The target is the tRNA threonylcarbamoyladenosine biosynthesis protein TsaE from Bacteroidota.

Target sequence: MNVIFSLDQLEEVAKQIIASNPKKVILFHGEMGVGKTTLIKQLCKTLGVTGATSSPTFSLVNEYEADDNQLVYHFDFYRLNDEVEALDMGVDDYLYSGNWCFIEWAEKIPNLIPETHSVITISLLPDGKRSLTLS

Starting minibinder sequence: MMTRPQRRRHLRRLPILLPIAEDMSRRQGKSPEEILEGLIEKYEAKGPEHAEVVAVYRAALAIFRQ

A model of the two together, with the target as the first chain:
Amino acid sequence: MNVIFSLDQLEEVAKQIIASNPKKVILFHGEMGVGKTTLIKQLCKTLGVTGATSSPTFSLVNEYEADDNQLVYHFDFYRLNDEVEALDMGVDDYLYSGNWCFIEWAEKIPNLIPETHSVITISLLPDGKRSLTLS
Amino acid sequence: MMTRPQRRRHLRRLPILLPIAEDMSRRQGKSPEEILEGLIEKYEAKGPEHAEVVAVYRAALAIFRQ
Repeated sequence: MNVIFSLDQLEEVAKQIIASNPKKVILFHGEMGVGKTTLIKQLCKTLGVTGATSSPTFSLVNEYEADDNQLVYHFDFYRLNDEVEALDMGVDDYLYSGNWCFIEWAEKIPNLIPETHSVITISLLPDGKRSLTLS
Repeated sequence: MMTRPQRRRHLRRLPILLPIAEDMSRRQGKSPEEILEGLIEKYEAKGPEHAEVVAVYRAALAIFRQ
């Protein structure tokens, strides 16, 4: 899946992503400020999450209830010092739970990422639009 | 893979821990054994509620000592 979009189209992009039936473990790549967290908020909304959502700051994961008894785990490993810390918090239990896992900064935990996952990459284009790939 | 009741948590984590310990070994200039010995000491000092984590580290240590 390849799409070029403006941030005002993000709701439709999130719907397209979910409709493509991705793997539930999704890695989000892109520079800070490109819109990763904003897209994750919109994906949560598309999945039926009804409360405020945000990137975890000092806890590495936030948990949300979605529609149909699904859960969404939103990870942000930006502040992770050692990969073993993620293993100690039980990140593998989340990644193999069968629930949605949206992961920012997954390059911090290369040995913990399941072989079965999807990747979303967002790039900022010169005209201010974003380019998104889903693979 | 992690179907209860057939698997214990440490069996899943052990294959993941081995490459992590090797990565830490390369970055810190210590043997994998030294890395794991330090982790065991750290978590034992935190108390018995960490026994499952320590058991995984000890299993990995035994593999590297073979």

All structures and all effects of sequence changes described here are inferred from computation, not measured.

## Variant 1: P19A

In the starting design, which is the first reference, Pro19 of binder helix 1 rests against the target's Asn111. With alanine in its place, the variant comes out behind in the prediction, and no reliable binding pose emerges. Alanine usually suits a helix better than proline, so something other than helix preference probably matters here.

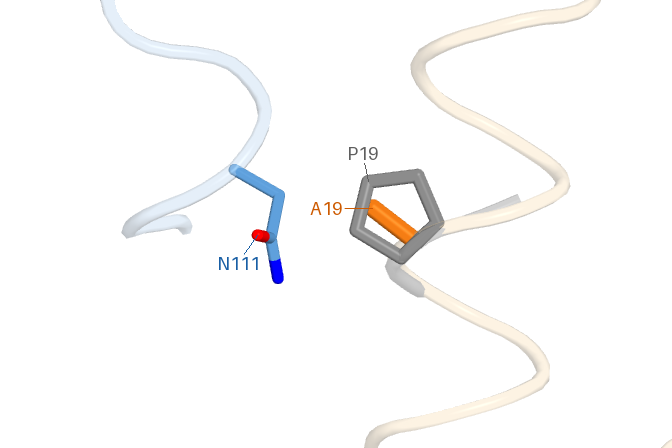
P19A overlaid on the reference pose, with the old side chain gray, the new one orange and target Asn111 blue. These views use one predicted model apiece and draw its polar contacts as dashes; some don't hold up in repeat predictions, and the text doesn't count them.

## Variant 2: Y57L

Leucine replaces Tyr57 of binder helix 3, which touches target Val84 and hydrogen-bonds to target Asp88. The change is predicted to be deleterious, and the binder's placement becomes uncertain. Leucine is hydrophobic but lacks tyrosine's reach and hydroxyl group, either of which may be needed.

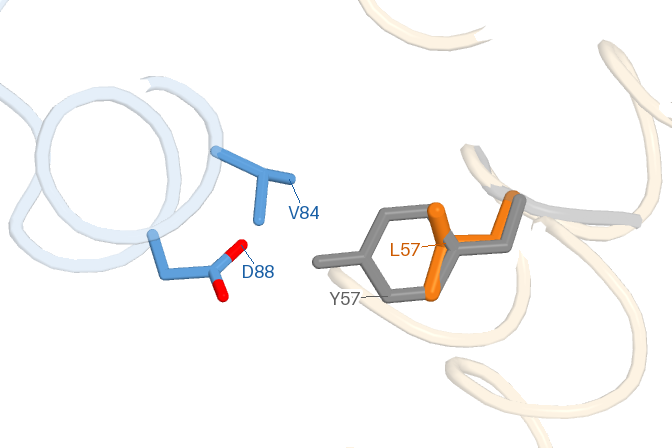
Y57L overlaid on the reference pose, beside target Val84 and Asp88.

## Variant 3: R12D

Arg12 of binder helix 1 forms salt bridges with the target's Asp92 and Asp93 and lies against its Tyr96. An aspartate here puts the variant behind in the prediction. No dependable pose results, plausibly because a short acidic side chain cannot reproduce these contacts and would repel both target carboxylates.

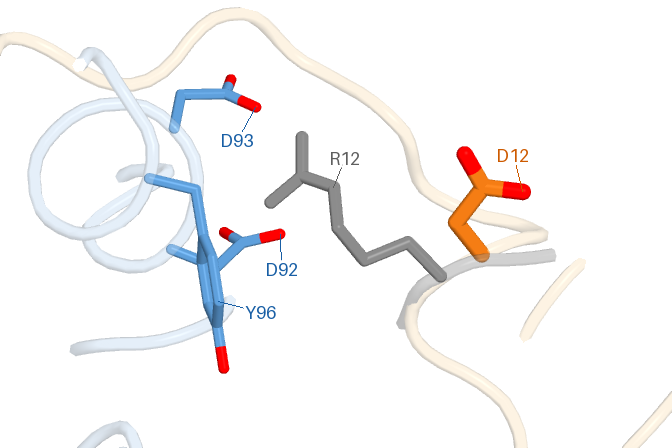
R12D overlaid on the reference pose, with target Asp92, Asp93 and Tyr96.

## Variant 4: R13I

The next binder residue, Arg13, lies against target Leu87 and Asp92 and pairs its charge with target Asp92 and Asp93. Changing it to isoleucine is predicted to be neutral, and the reference stays.

Ile13 still touches Leu87 and Asp92 but forms no salt bridges. Binder Arg9 gains a salt bridge to Asp92 and a hydrogen bond to the Leu87 backbone, and binder Ile20 reaches target Leu112. These gains may offset the losses, which include contacts made by the binder's Leu17, Tyr43 and Tyr57.

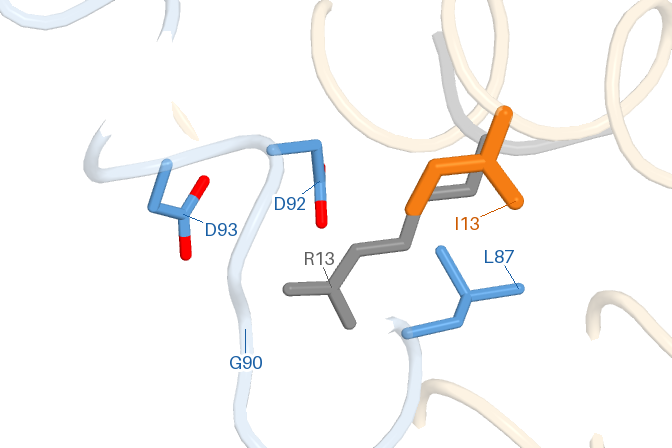
R13I among target Leu87, Gly90, Asp92 and Asp93.

## Variant 5: Y57H

Histidine now replaces binder Tyr57, the partner of target Val84 and Asp88. The prediction places this variant behind the reference, without a trustworthy pose. Although aromatic and able to hydrogen-bond, histidine is, like leucine, shorter than tyrosine and may not span both target residues.

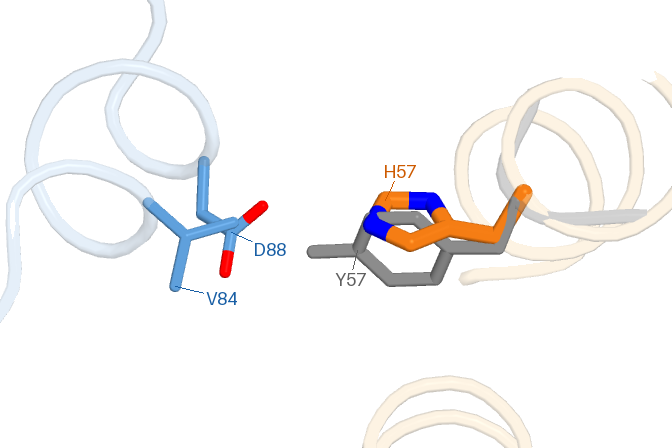
Y57H overlaid on the reference pose, near target Val84 and Asp88.

## Variant 6: R27D

Arg27 of binder helix 1 forms a salt bridge with Asp82 in a target loop, and aspartate reverses its charge. The variant comes out far ahead in the prediction and becomes the reference.

Asp27 has no stable target contact. Binder His50 gains a hydrogen bond to target Asp88 as binder Tyr43 and Tyr57 lose theirs, and binder Arg9 gives up its salt bridge to target Asp93. Releasing Asp82 may let the binder settle differently, though the contacts do not explain so large a gain.

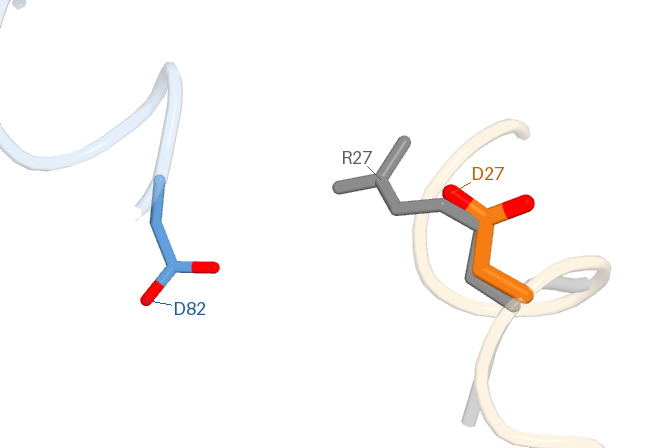
R27D with target Asp82.

## Variant 7: I16H

Ile16, in binder helix 1, makes a hydrophobic contact with target Leu112. Histidine here is predicted to be strongly deleterious. The binder can no longer be placed with confidence, which suggests that a polar ring fits poorly against the leucine.

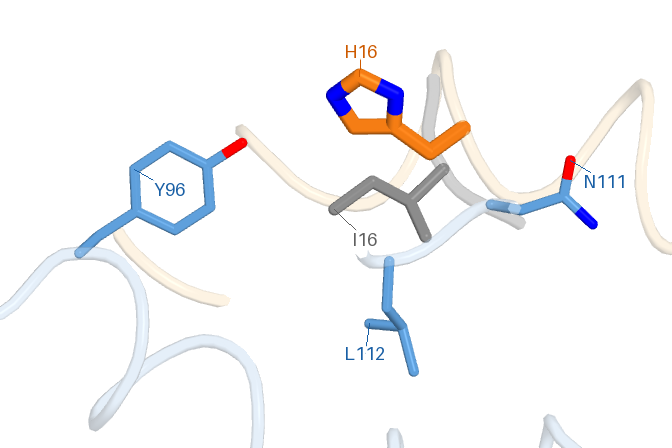
I16H overlaid on the reference pose, with target Tyr96, Asn111 and Leu112.

## Variant 8: R12L

Leucine replaces binder Arg12, which in this reference lies against target Asp92 and Tyr96 and forms salt bridges with target Asp92 and Asp93. The variant falls far behind in the prediction and has no well-defined pose. Leucine could in principle cover the tyrosine ring, but it offers the aspartates no countercharge.

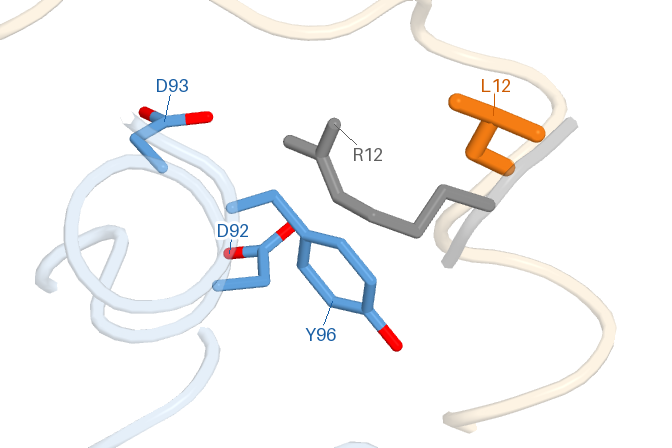
R12L beside target Asp92, Asp93 and Tyr96.

## Variant 9: M1P

Met1, in the binder's N-terminal loop, has no lasting contact with the target. Its change to proline is predicted to be strongly deleterious. Pro1 has no lasting contact either, yet the pose shifts, and the contacts leave the result unexplained.

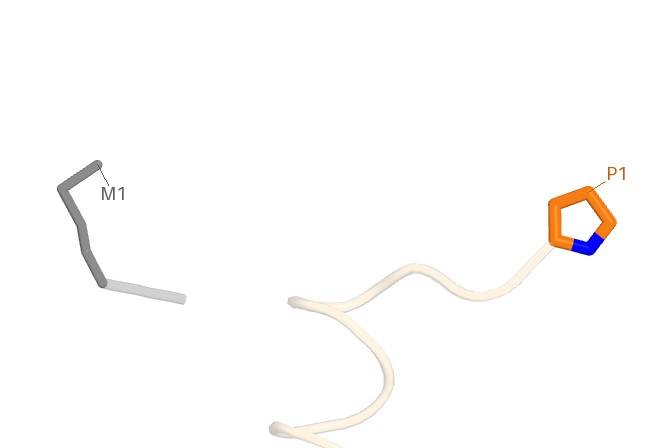
M1P with the old binder overlaid on the new pose and no target residue close enough to draw.

## Variant 10: R4P

Proline replaces Arg4, which sits at the start of binder helix 1 without a stable target contact. This variant comes out ahead in the prediction and becomes the reference, carrying R27D with it. Pro4 also has no steady partner, so the effect is presumably indirect. Proline is well tolerated in the first turn of a helix and may help fix where this one begins.

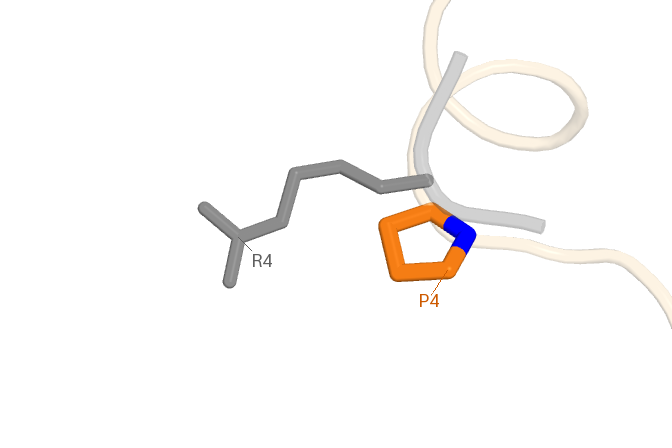
R4P, with no target residue near enough to show.

## Variant 11: V53L

Val53 of binder helix 3 sits against target Leu87 and Asp88. Enlarging it to leucine is predicted to be deleterious. Leu53 touches the same two residues, so the contacts give no clear cause, though the compact valine may simply fit the space better.

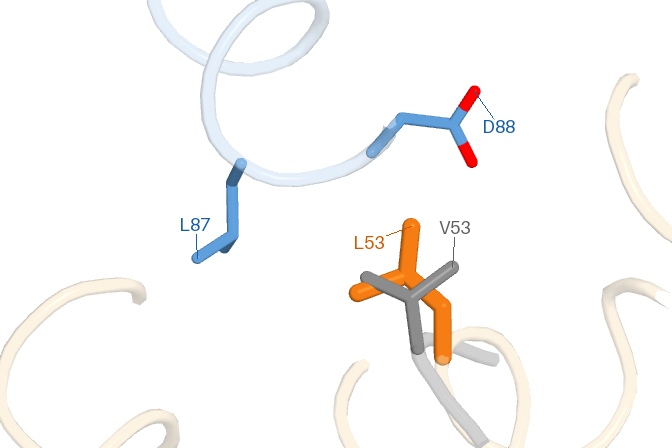
V53L with target Leu87 and Asp88.

## Variant 12: L17M

Methionine replaces Leu17 of binder helix 1, a hydrophobic partner of target Leu87. In the prediction, the variant lands far behind. Met17 touches target Leu87 and now Asp92, but the binder adopts a different pose. A longer, more flexible side chain may seat the helix less precisely than leucine does.

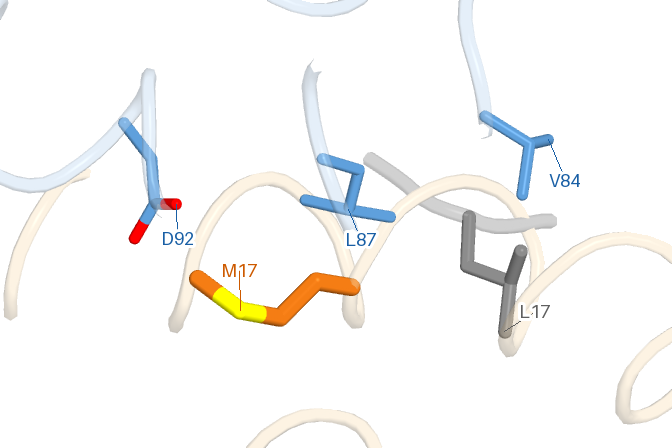
L17M among target Val84, Leu87 and Asp92.

## Variant 13: L17I

Binder Leu17, in contact with target Leu87, is next changed to its isomer isoleucine. The predicted effect is deleterious. Ile17 only grazes target Val84 and Leu87, probably because it branches closer to the backbone. Together with methionine, it suggests that shape matters here as well as hydrophobicity.

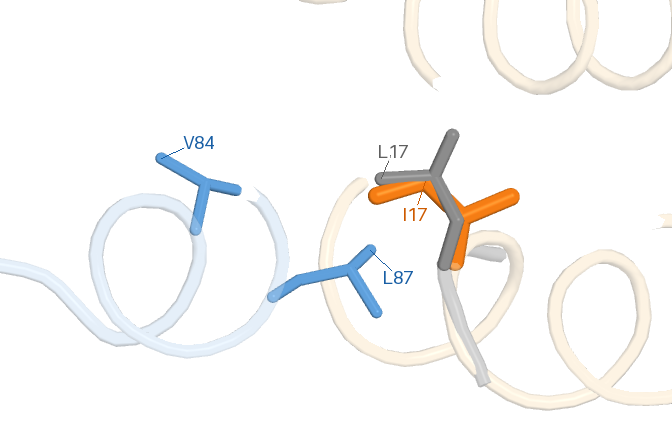
L17I near target Val84 and Leu87.

## Variant 14: R12Y

Tyrosine puts an aromatic ring where binder Arg12 engages target Asp92, Asp93 and Tyr96. The variant comes out far behind in the prediction. Tyr12 finds no stable partner and the pose shifts, bringing binder Met2 against target Asn62 and Glu63, and binder Pro5 against target Asp93. These new contacts apparently cannot replace the arginine's.

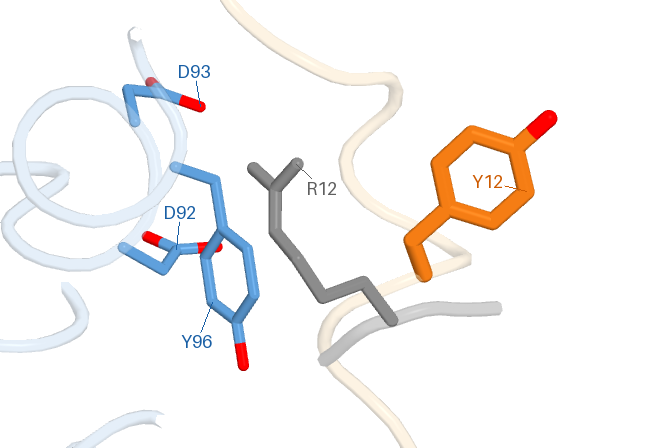
R12Y with target Asp92, Asp93 and Tyr96.

## Variant 15: R12K

Lysine keeps the positive charge of binder Arg12, which bridges target Asp92 and Asp93 beside target Tyr96. The change is predicted to be strongly deleterious, leaving the pose unresolved. Charge alone seems insufficient. Arginine's flat guanidinium group can hydrogen-bond to two carboxylates while lying against an aromatic ring, which lysine, tyrosine, leucine and aspartate cannot readily match.

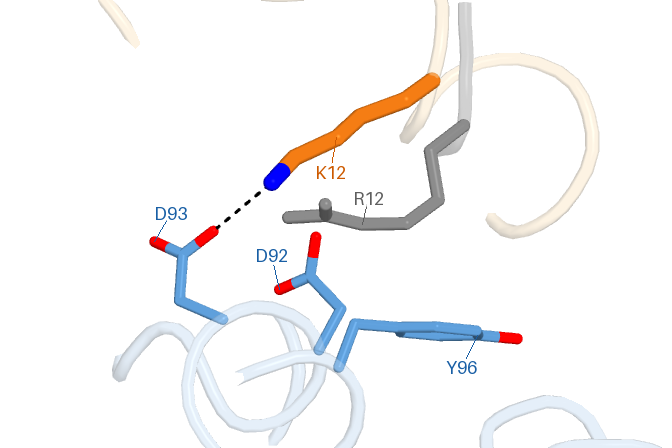
R12K near target Asp92, Asp93 and Tyr96.

## Variant 16: P19S

Serine replaces binder Pro19, the helix 1 residue resting on target Asn111. The change is predicted to be beneficial and joins R4P and R27D in the reference.

Ser19 keeps the contact with Asn111. A small polar side chain may suit the neighbouring amide, although no hydrogen bond is seen. Alanine was tried on a different reference, so the hydroxyl cannot be given the credit with certainty.

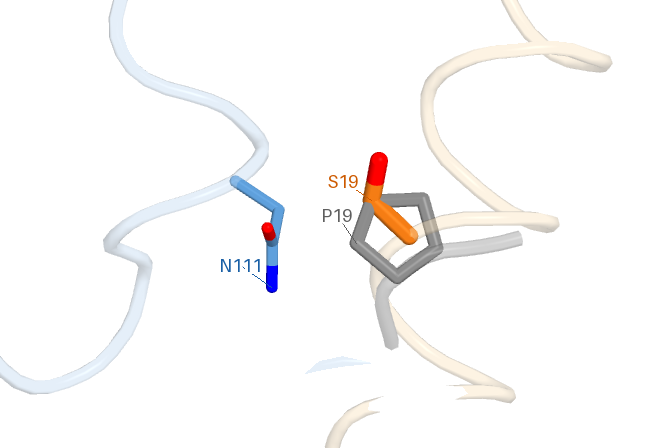
P19S beside target Asn111.

## Variant 17: R13K

Binder Arg13 touches target Leu87 and Asp92 and forms salt bridges with target Asp92 and Asp93. With lysine there, the variant drops far behind in the prediction.

Lys13 keeps all these contacts, but others rearrange. The binder's Arg12, His50 and Val53 lose their packing against target Asp92, Asp88 and Leu87, respectively. Binder Ile20 and Tyr57 reach target Val84, and Ile20 also meets Leu87. Since isoleucine was neutral on the starting design, altered seating is a likelier cause than charge.

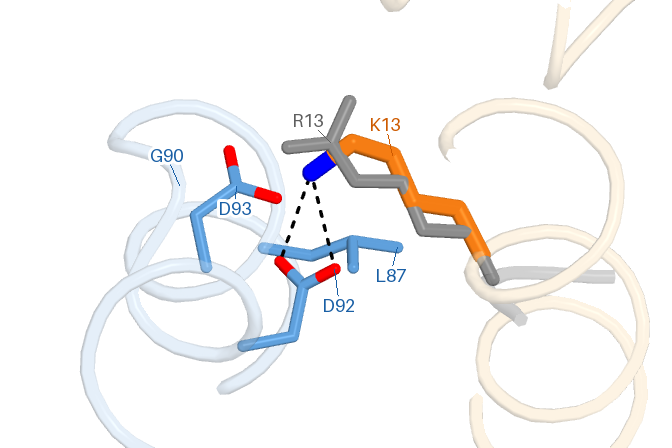
R13K among target Leu87, Gly90, Asp92 and Asp93.

## Variant 18: Y43R

Arginine replaces Tyr43 of binder helix 2, which lies against target Asp88. The predicted effect is strongly deleterious, and no convincing pose remains. Although the nearby acidic residues could pair with arginine, the rigid ring may be needed for packing, against the target or within the binder.

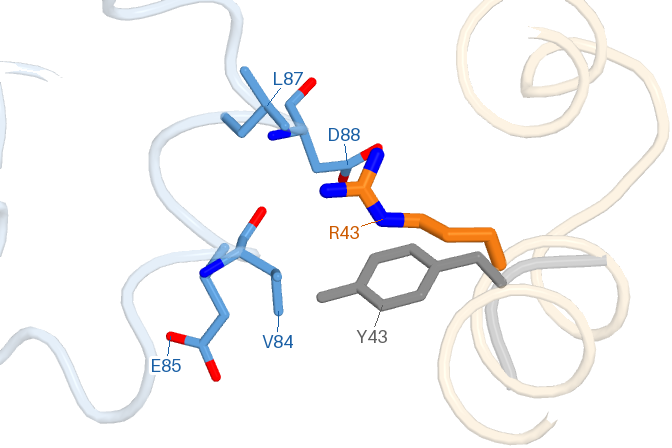
Y43R overlaid on the reference pose, with target Val84, Glu85, Leu87 and Asp88.

## Variant 19: H50N

His50 of binder helix 3 both touches and hydrogen-bonds to target Asp88. The asparagine variant comes out behind in the prediction, so the reference stands.

Asn50 makes no stable target contact, and binder Val53 parts from target Leu87 and Asp88. Binder Ile20 and Met24 gain contact with target Val84, and Ile20 with Leu87. Asparagine may be too short to hold helix 3 against the target.

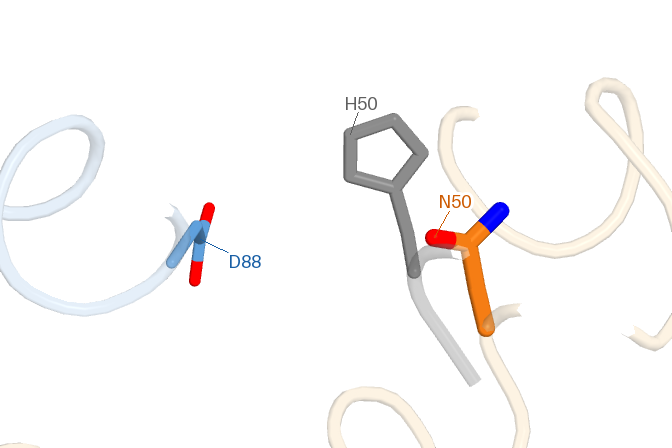
H50N with target Asp88.

## What the target wants from a binder

The best design overall is variant 16, which combines R4P, P19S and R27D. It comes out far ahead of the starting design in the prediction, with a confidently modelled interface.

Final sequence: MMTPPQRRRHLRRLPILLSIAEDMSRDQGKSPEEILEGLIEKYEAKGPEHAEVVAVYRAALAIFRQ

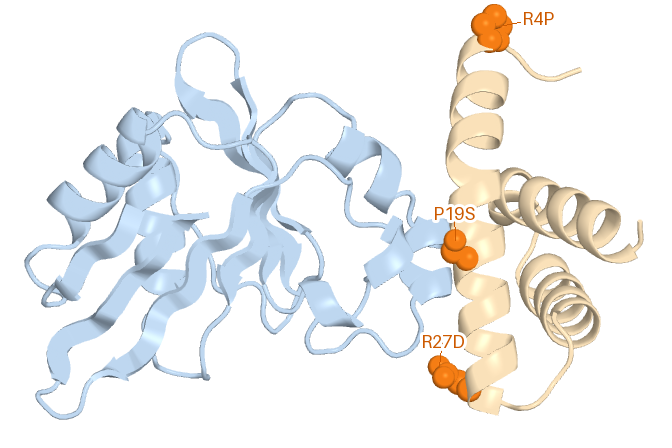
The final complex, with the target pale blue, the binder pale orange and the side chains changed by R4P, P19S and R27D as orange spheres.

The site mixes acidic and hydrophobic residues, and the predictions favor side chains that match them in shape as well as chemistry. Binder helix 1 carries most of the interface. Arginine is preferred at position 12, facing target Asp92, Asp93 and Tyr96, and is retained at 13, although isoleucine was tolerated there in the starting design. Isoleucine at 16 and leucine at 17 cover target Leu112 and Leu87, respectively. Serine is favored at 19, where it meets target Asn111 alongside binder Ile20 and Asp23, which were not varied.

On the other binder helices, the predictions favor an aromatic Tyr43, a hydrogen-bonding His50 and a compact Val53 around target Asp88. Away from the final interface, they prefer proline at binder position 4 and aspartate at 27, even at the cost of a salt bridge.

In the binder, the predictions disfavor lysine as a stand-in for either Arg12 or Arg13, a polar ring at 16, reshaped hydrophobic side chains at 17 or 53, arginine at 43, asparagine at 50 and proline at 1. Shorter replacements for binder Tyr57 are also disfavored, at least in the starting design.